# Side-chain changes in a minibinder against a Meloidogyne graminicola SCP domain

The target was an SCP domain-containing protein from the rice root-knot nematode Meloidogyne graminicola; the sequence used may represent one domain of it. The site comprised a largely hydrophobic helical surface, an exposed strand edge and the surrounding loops.

Target sequence: MNIKQIKYDKNVEMSAANWASKCTISHSGGKNGENLFMSSSQNLNKTAALIQACNSWWSECKAKGLQSSLILDRNEFNKGIGHCTQMAWATTTNIGCAVQRCSKSTWKTYLICQYSPPGNYLGQTIYKKGKTMFWM

Starting design, an 81-residue minibinder: MPDAAMLFLARLLRAFGEDFDPELEEAAENGDEEEEVEVMTMSADGDGGVTVTVRRVRVSQKSLLRMARKALEEILKEEEE

A model of the two together, with the target as the first chain:
Amino acid sequence: MNIKQIKYDKNVEMSAANWASKCTISHSGGKNGENLFMSSSQNLNKTAALIQACNSWWSECKAKGLQSSLILDRNEFNKGIGHCTQMAWATTTNIGCAVQRCSKSTWKTYLICQYSPPGNYLGQTIYKKGKTMFWM
Amino acid sequence: MPDAAMLFLARLLRAFGEDFDPELEEAAENGDEEEEVEVMTMSADGDGGVTVTVRRVRVSQKSLLRMARKALEEILKEEEE
Repeated sequence: MNIKQIKYDKNVEMSAANWASKCTISHSGGKNGENLFMSSSQNLNKTAALIQACNSWWSECKAKGLQSSLILDRNEFNKGIGHCTQMAWATTTNIGCAVQRCSKSTWKTYLICQYSPPGNYLGQTIYKKGKTMFWM
Repeated sequence: MPDAAMLFLARLLRAFGEDFDPELEEAAENGDEEEEVEVMTMSADGDGGVTVTVRRVRVSQKSLLRMARKALEEILKEEEE
């Protein structure tokens, strides 16, 4: 019944941009949730990168599904669905993303989205059935 | 009703697009050819666990930008109605 309203947050965007600028193949280790996407393509437009990243991340749940309890336990996370579960995480209210060109890296285009509050807490529910909708 | 993924993308694109509207319009006119690239994604749980995936994919910027335009059109129609 309640439709989730995720808000784009310029402070979260700055946090993502700051980490992306280091062109490091790792999570930031900060307080925000974080999805990373890296492409070897040097010519990937920023909007195209966002679309490709989000499709790749969402495809995890389409391909592997979520267990009926919607609890993100260790076995569930190990299925490799951690990107889509963060995107669906009910208590996350803010998102910010950045794209960085990393010409000296094999991964020429970095796209990072950060989420606040962070999600993906093991043992917690991703969202409540019928109450978590990103849209509408 | 639009796919949840599409609506998520549309809201992100509106916010993201304020910073690159000229690039979106320009790129939609230029990107045509598929490129084979490697893509790496990484996710972390709240306890520091990490999942990494590497895939080889064929990508067309024109197709991706077309998807972006469709997503934006969809959310704008809903807001106007």

In the starting design, helix 1 lay against target Y8, L50, I51, C54 and M87. Strand 1 formed backbone hydrogen bonds with target L36, M38 and S40, and helix 3 covered target T47, A48, I51 and Q52.

All structures and binding effects were computed, not measured. Each variant was made from and compared with the working design, the best so far, and its changes were carried forward only where stated.

## 1. M1→F + L65→F

M1→F + L65→F was predicted to cause a large loss in affinity. Binder M1 had made no stable contact, whereas L65 in helix 3 had rested against target N45, T47 and A48. A rigid ring may have fitted poorly there, but the complex could not be modelled reliably enough to tell.

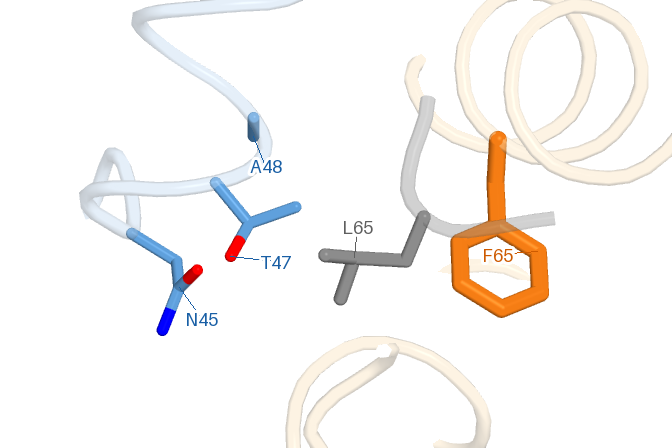
Binder L65→F beside target N45, T47 and A48, with the old side chain gray, the new one orange and target residues blue. Each close-up shows one of several predicted models, with close polar atoms joined by dashes; some don't hold up in repeat predictions, and the text doesn't count them.

## 2. M1→W + F8→L + E35→I

The predicted outcome of M1→W + F8→L + E35→I for target engagement was a large loss. Binder F8 had contacted target I6, M87 and F134, and binder E35 had hydrogen-bonded to target S41. No reliable binding geometry emerged. Leucine may have underfilled the aromatic site, and an isoleucine side chain cannot hydrogen-bond.

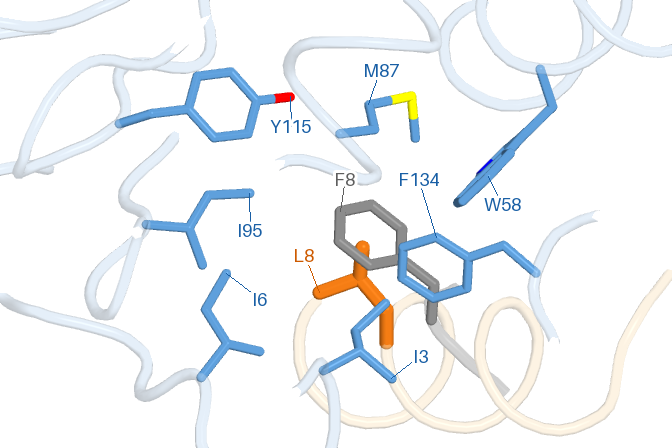
Binder F8→L among target I6, W58, M87, I95 and F134.

## 3. A4→L + T41→V

With A4→L + T41→V applied, binding was expected to weaken. Binder A4 had lacked a regular partner, while T41 in strand 1 had met target F37 and W57. Valine replaces threonine's hydroxyl with a methyl group, but the variant's placement was too uncertain to show whether that mattered.

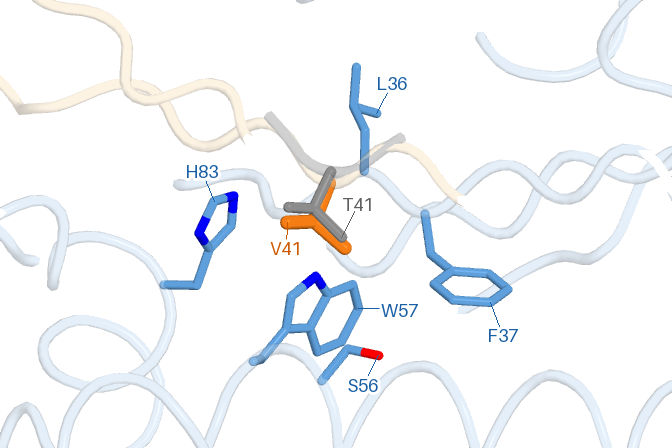
Binder T41→V near target F37, S56, W57 and H83.

## 4. A4→P + F20→Y + L64→D

A4→P + F20→Y + L64→D left predicted binding about the same. Binder P4 reached target W135, while Y20 lost phenylalanine's contact with target T47. Binder D64 stayed against target A48 and I51 and formed a hydrogen bond to target Q52, which leucine had only touched. These gains and losses may have offset one another.

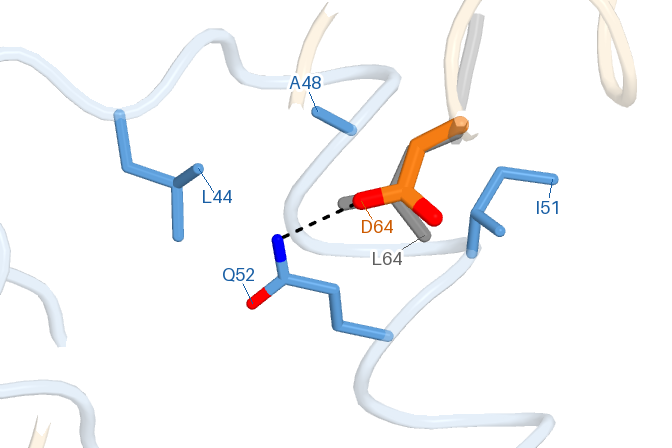
Binder L64→D beside target A48, I51 and Q52.

## 5. V59→N + Q61→Y

The prediction for V59→N + Q61→Y was a loss in affinity. Binder N59 turned valine's contact with target Q52 into a hydrogen bond. However, Y61 retained only target A48, giving up glutamine's hydrogen bonds to the backbone of target N43 and N45. Losing that anchor for helix 3 plausibly outweighed the new bond.

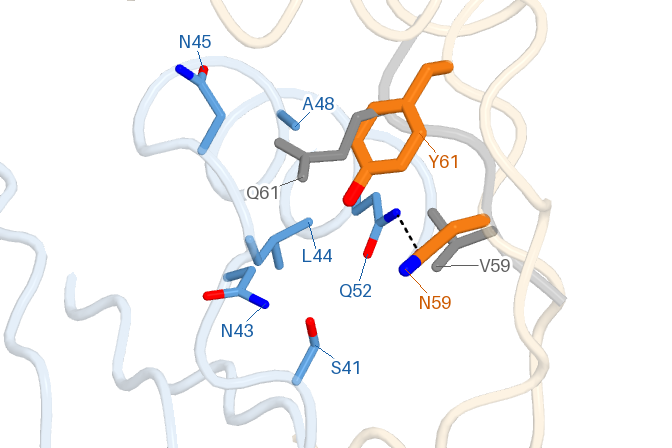
Binder Q61→Y + V59→N near target N43, N45, A48 and Q52.

## 6. A44→K + G46→D

The computed outcome of A44→K + G46→D was improved engagement. Both positions kept their backbone hydrogen bonds to target N120. Binder K44 extended beyond alanine's contact with target H27 to reach G33, E34 and the N32 backbone. Binder D46 added contact with target Y121 and a hydrogen bond to the target L122 backbone. Exposed loop backbone probably suited these polar side chains, and both entered the working design.

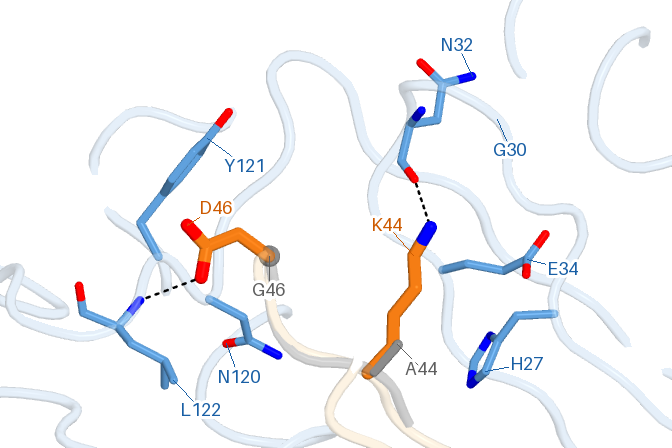
Binder A44→K + G46→D among target H27, N32, E34, N120, Y121 and L122.

## 7. V39→H + G49→E

When V39→H + G49→E was applied, modelled binding weakened sharply. Binder V39 had lain against target F37 within the paired strands, and G49 had only grazed target R74 and F77. A larger, polar histidine might have disturbed the pairing, but no dependable structure was obtained to test this.

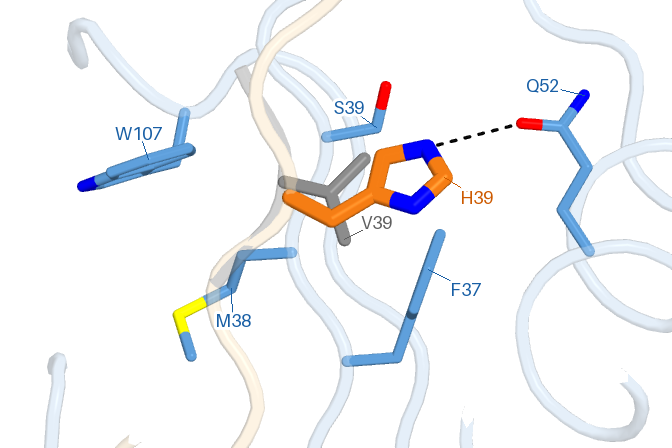
Binder V39→H near target F37, S39 and Q52.

## 8. A4→P + A5→L + F16→M

A4→P + A5→L + F16→M improved predicted binding. Binder L5 spanned target C54, N55 and W58, where alanine had reached only W58. Binder M16 kept target Y8, L50 and C97 but released K46 and V99, and binder E18 gained a salt bridge to target K46. Binder P4 merely brushed target W58 and M133. Helix 1 may have fitted the hydrophobic surface better, although no single change was isolated. All three were carried forward.

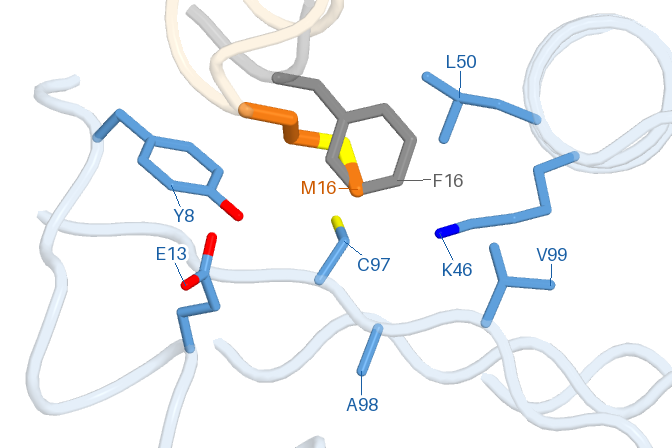
Binder F16→M among target Y8, K46, L50, C97 and V99.

## 9. L9→E + L65→F + A68→K

L9→E + L65→F + A68→K gave a large predicted drop in affinity. Binder E9 remained against target I51 and C54, placing a carboxylate in nonpolar surroundings at a likely desolvation cost. Binder K68 met target T47 instead of I51, and F65 exchanged target A48 for N45. Binder Q61 also lost its hydrogen bond to target N45.

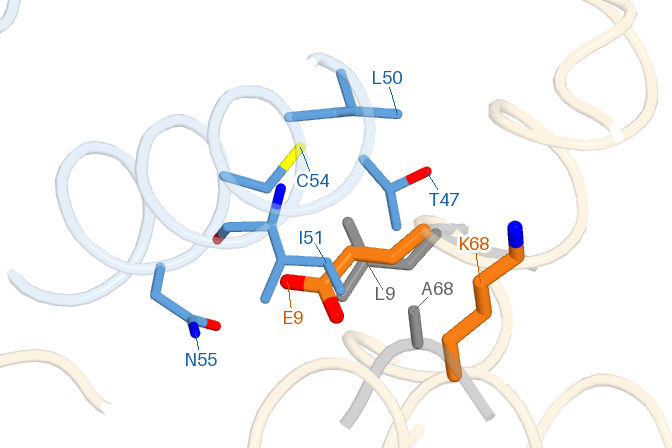
Binder L9→E + A68→K near target T47, I51 and C54.

## 10. D47→E + R55→A + L64→V

The modelled result of D47→E + R55→A + L64→V was a loss of engagement. Binder E47 preserved the salt bridge to target R74 and added contact with target L122. Binder A55 lost arginine's hydrogen bond to target S56, and V64 no longer reached target Q52. Either shortened side chain could have loosened the hold on that target helix.

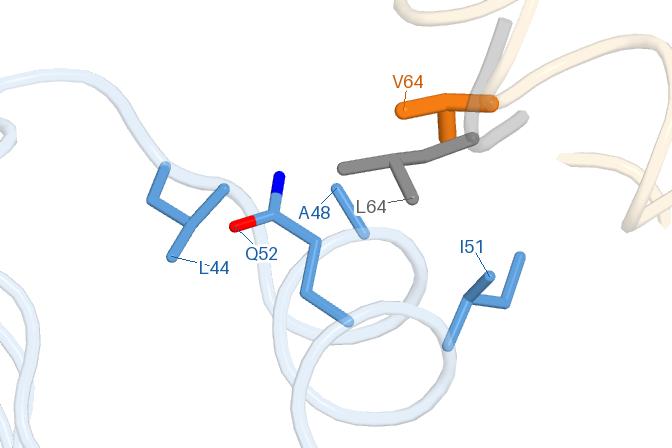
Binder L64→V beside target A48, I51 and Q52.

## 11. S43→H + T51→I

With S43→H + T51→I, binding was predicted to weaken. Binder H43 gained target F77 and G80 and a hydrogen bond to target G82, but lost the backbone bond to target H27. Binder I51 added target N78 to its F77 contact. Meanwhile, binder K44 lost target G33 and E34, suggesting that the added bulk had shifted the end of strand 1.

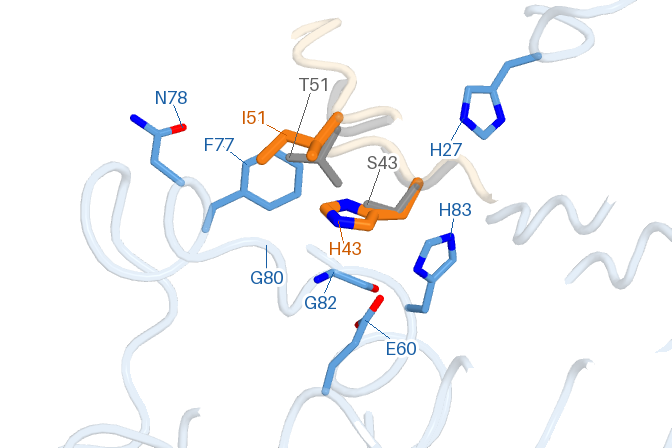
Binder S43→H + T51→I among target H27, F77, N78, G82 and H83.

## 12. E35→V + D45→E + V50→L

E35→V + D45→E + V50→L severely impaired predicted binding. Binder E45 gained a salt bridge to target R74, but V35 lost the hydrogen bond to target S41, and L50 kept little contact with target H27. Backbone bonds from binder E38 to target S40 and binder M42 to target L36 also disappeared, making weakened strand pairing a plausible cause.

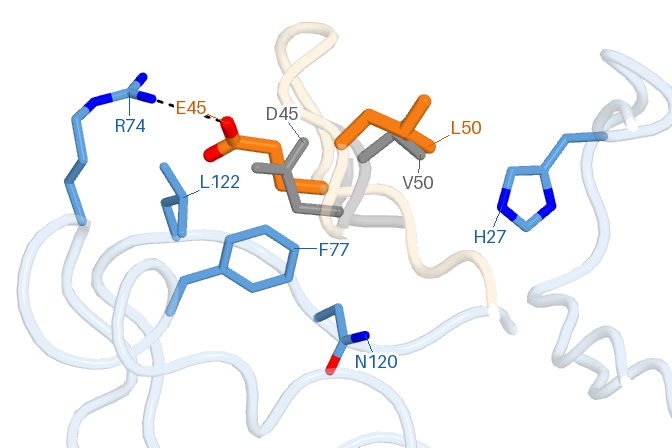
Binder D45→E + V50→L near target H27, R74, F77 and L122.

## 13. L12→N + A15→G + E35→Q

The prediction for L12→N + A15→G + E35→Q was lower affinity. Binder N12 set a polar amide against target Y8 and L50 and lost target C97. Binder G15 traded contact with target Y8 for a backbone hydrogen bond to target K10, while Q35 lost the bond to target S41. Reduced hydrophobic coverage by helix 1 probably contributed.

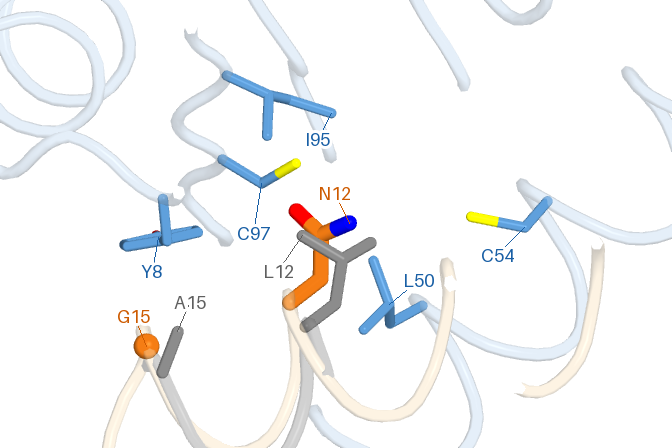
Binder L12→N + A15→G beside target Y8, L50 and C97.

## 14. P2→Y + M40→V

The computed outcome of P2→Y + M40→V was essentially unchanged engagement. Binder position 2 had no lasting contact with the target as either residue. Binder V40 lost target I25 but kept target M38 and W107, including the backbone bond to M38. Pairing apparently mattered more here than side-chain length. The working design was retained.

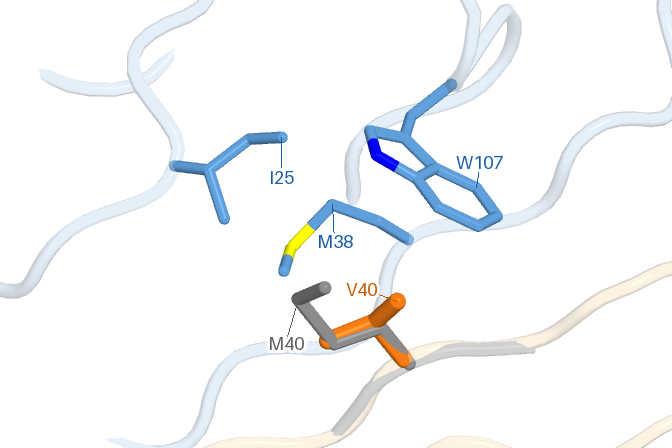
Binder M40→V beside target I25, M38 and W107.

## 15. L13→W + V39→L

When L13→W + V39→L was applied, binding was expected to weaken. Binder W13 hydrogen-bonded to target T47 but left target L50, and L39 reached beyond target F37 to S39 and Q52. Binder L5 and F8 both lost target C54, so the larger side chains may have unseated helix 1.

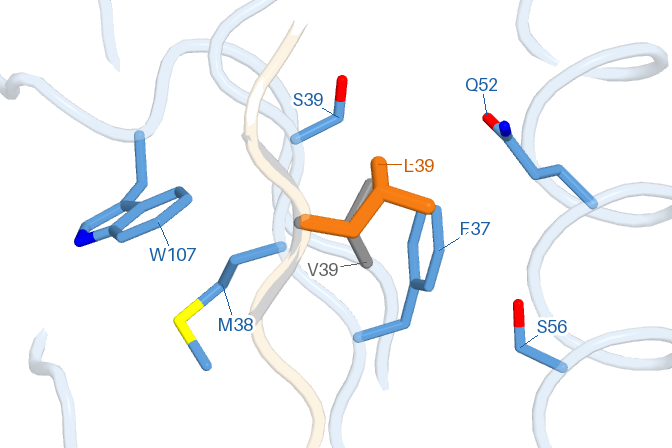
Binder V39→L near target F37, S39 and Q52.

## 16. L64→N + A68→L

L64→N + A68→L greatly reduced predicted binding. Binder N64 lost target A48 and Q52, keeping only I51, which binder position 68 contacted both before and after. Further away, binder F8 lost target M87 and binder M16 lost target L50. Leucine may have been too large for alanine's place and displaced the binder, although the two changes were not separated.

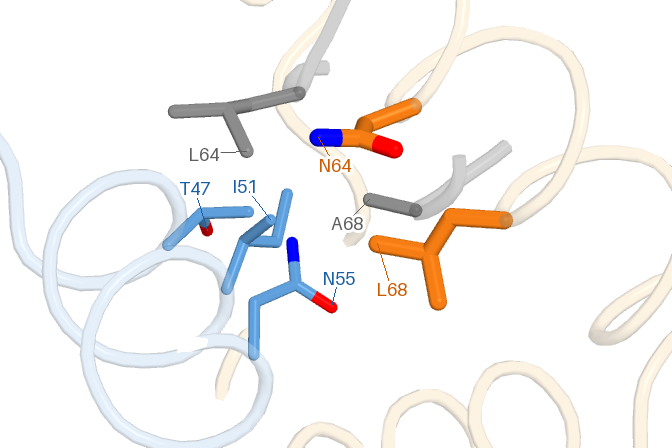
Binder L64→N + A68→L near target T47, I51 and N55, with the old binder overlaid on the new pose.

## 17. D45→N + L64→D

D45→N + L64→D was predicted to raise affinity. Binder N45 kept target F77 and L122 and added N120, while neighbouring binder K44 gained a hydrogen bond to the target G30 backbone. Binder D64 preserved leucine's contacts and hydrogen-bonded to target Q52. Because L64→D had also appeared in the neutral variant 4, the gain could not be assigned to it alone. Both changes joined the working design.

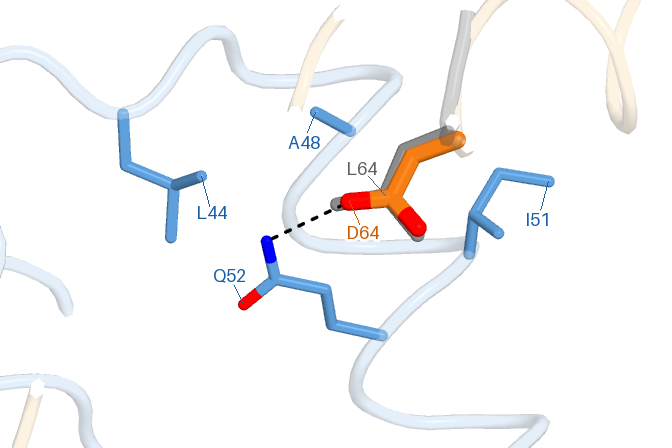
Binder L64→D among target L44, A48, I51 and Q52.

## 18. F20→V + T51→R + L65→Q

The predicted outcome of F20→V + T51→R + L65→Q was no real change in engagement. Binder position 20 still lacked a stable partner, and R51 added target N78 to its F77 contact. Binder Q65 kept target T47 and exchanged contact with target A48 for a hydrogen bond to target N45. These positions appeared tolerant of the new residues, but the changes were not adopted.

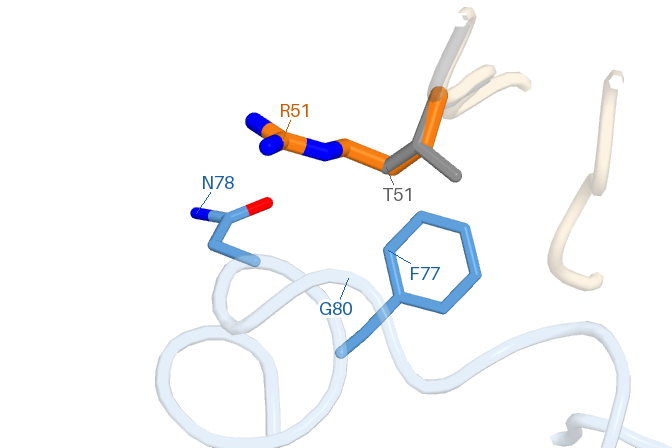
Binder T51→R beside target F77, N78 and G80.

## Final design and target preferences

Variant 17 was the best design overall, with a confidently modelled interface and far better predicted binding than the start. It carried A4→P + A5→L + F16→M + A44→K + D45→N + G46→D + L64→D.

Final sequence: MPDPLMLFLARLLRAMGEDFDPELEEAAENGDEEEEVEVMTMSKNDDGGVTVTVRRVRVSQKSDLRMARKALEEILKEEEE

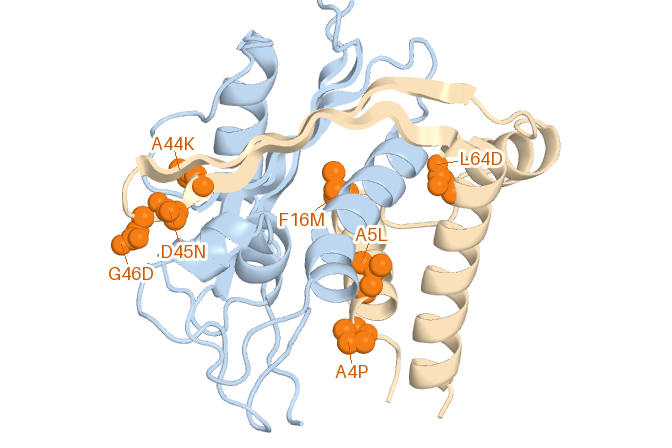
The final complex, with the target pale blue, the binder pale orange and side chains that differ from the start as orange spheres.

Since changes were always made in groups, preferences at single positions remained inferences. The predictions favored a hydrophobic face on helix 1, with binder L5, F8, L9, L12, L13 and M16 covering the surface around target Y8, L50 and C54. They also favored intact backbone pairing through binder positions 38, 40 and 42, with compact V39, T41 and S43 alongside.

At the periphery, the predictions favored polar side chains with partners in reach: binder K44, N45, D46 and Q61 against target loops, and binder E35, R55 and D64 against target S41, S56 and Q52, respectively. They disfavored polar residues at binder positions 9 and 12 and added bulk at 39, 43 and 68. New local contacts generally brought no predicted benefit when strand pairing or the seating of helix 1 suffered.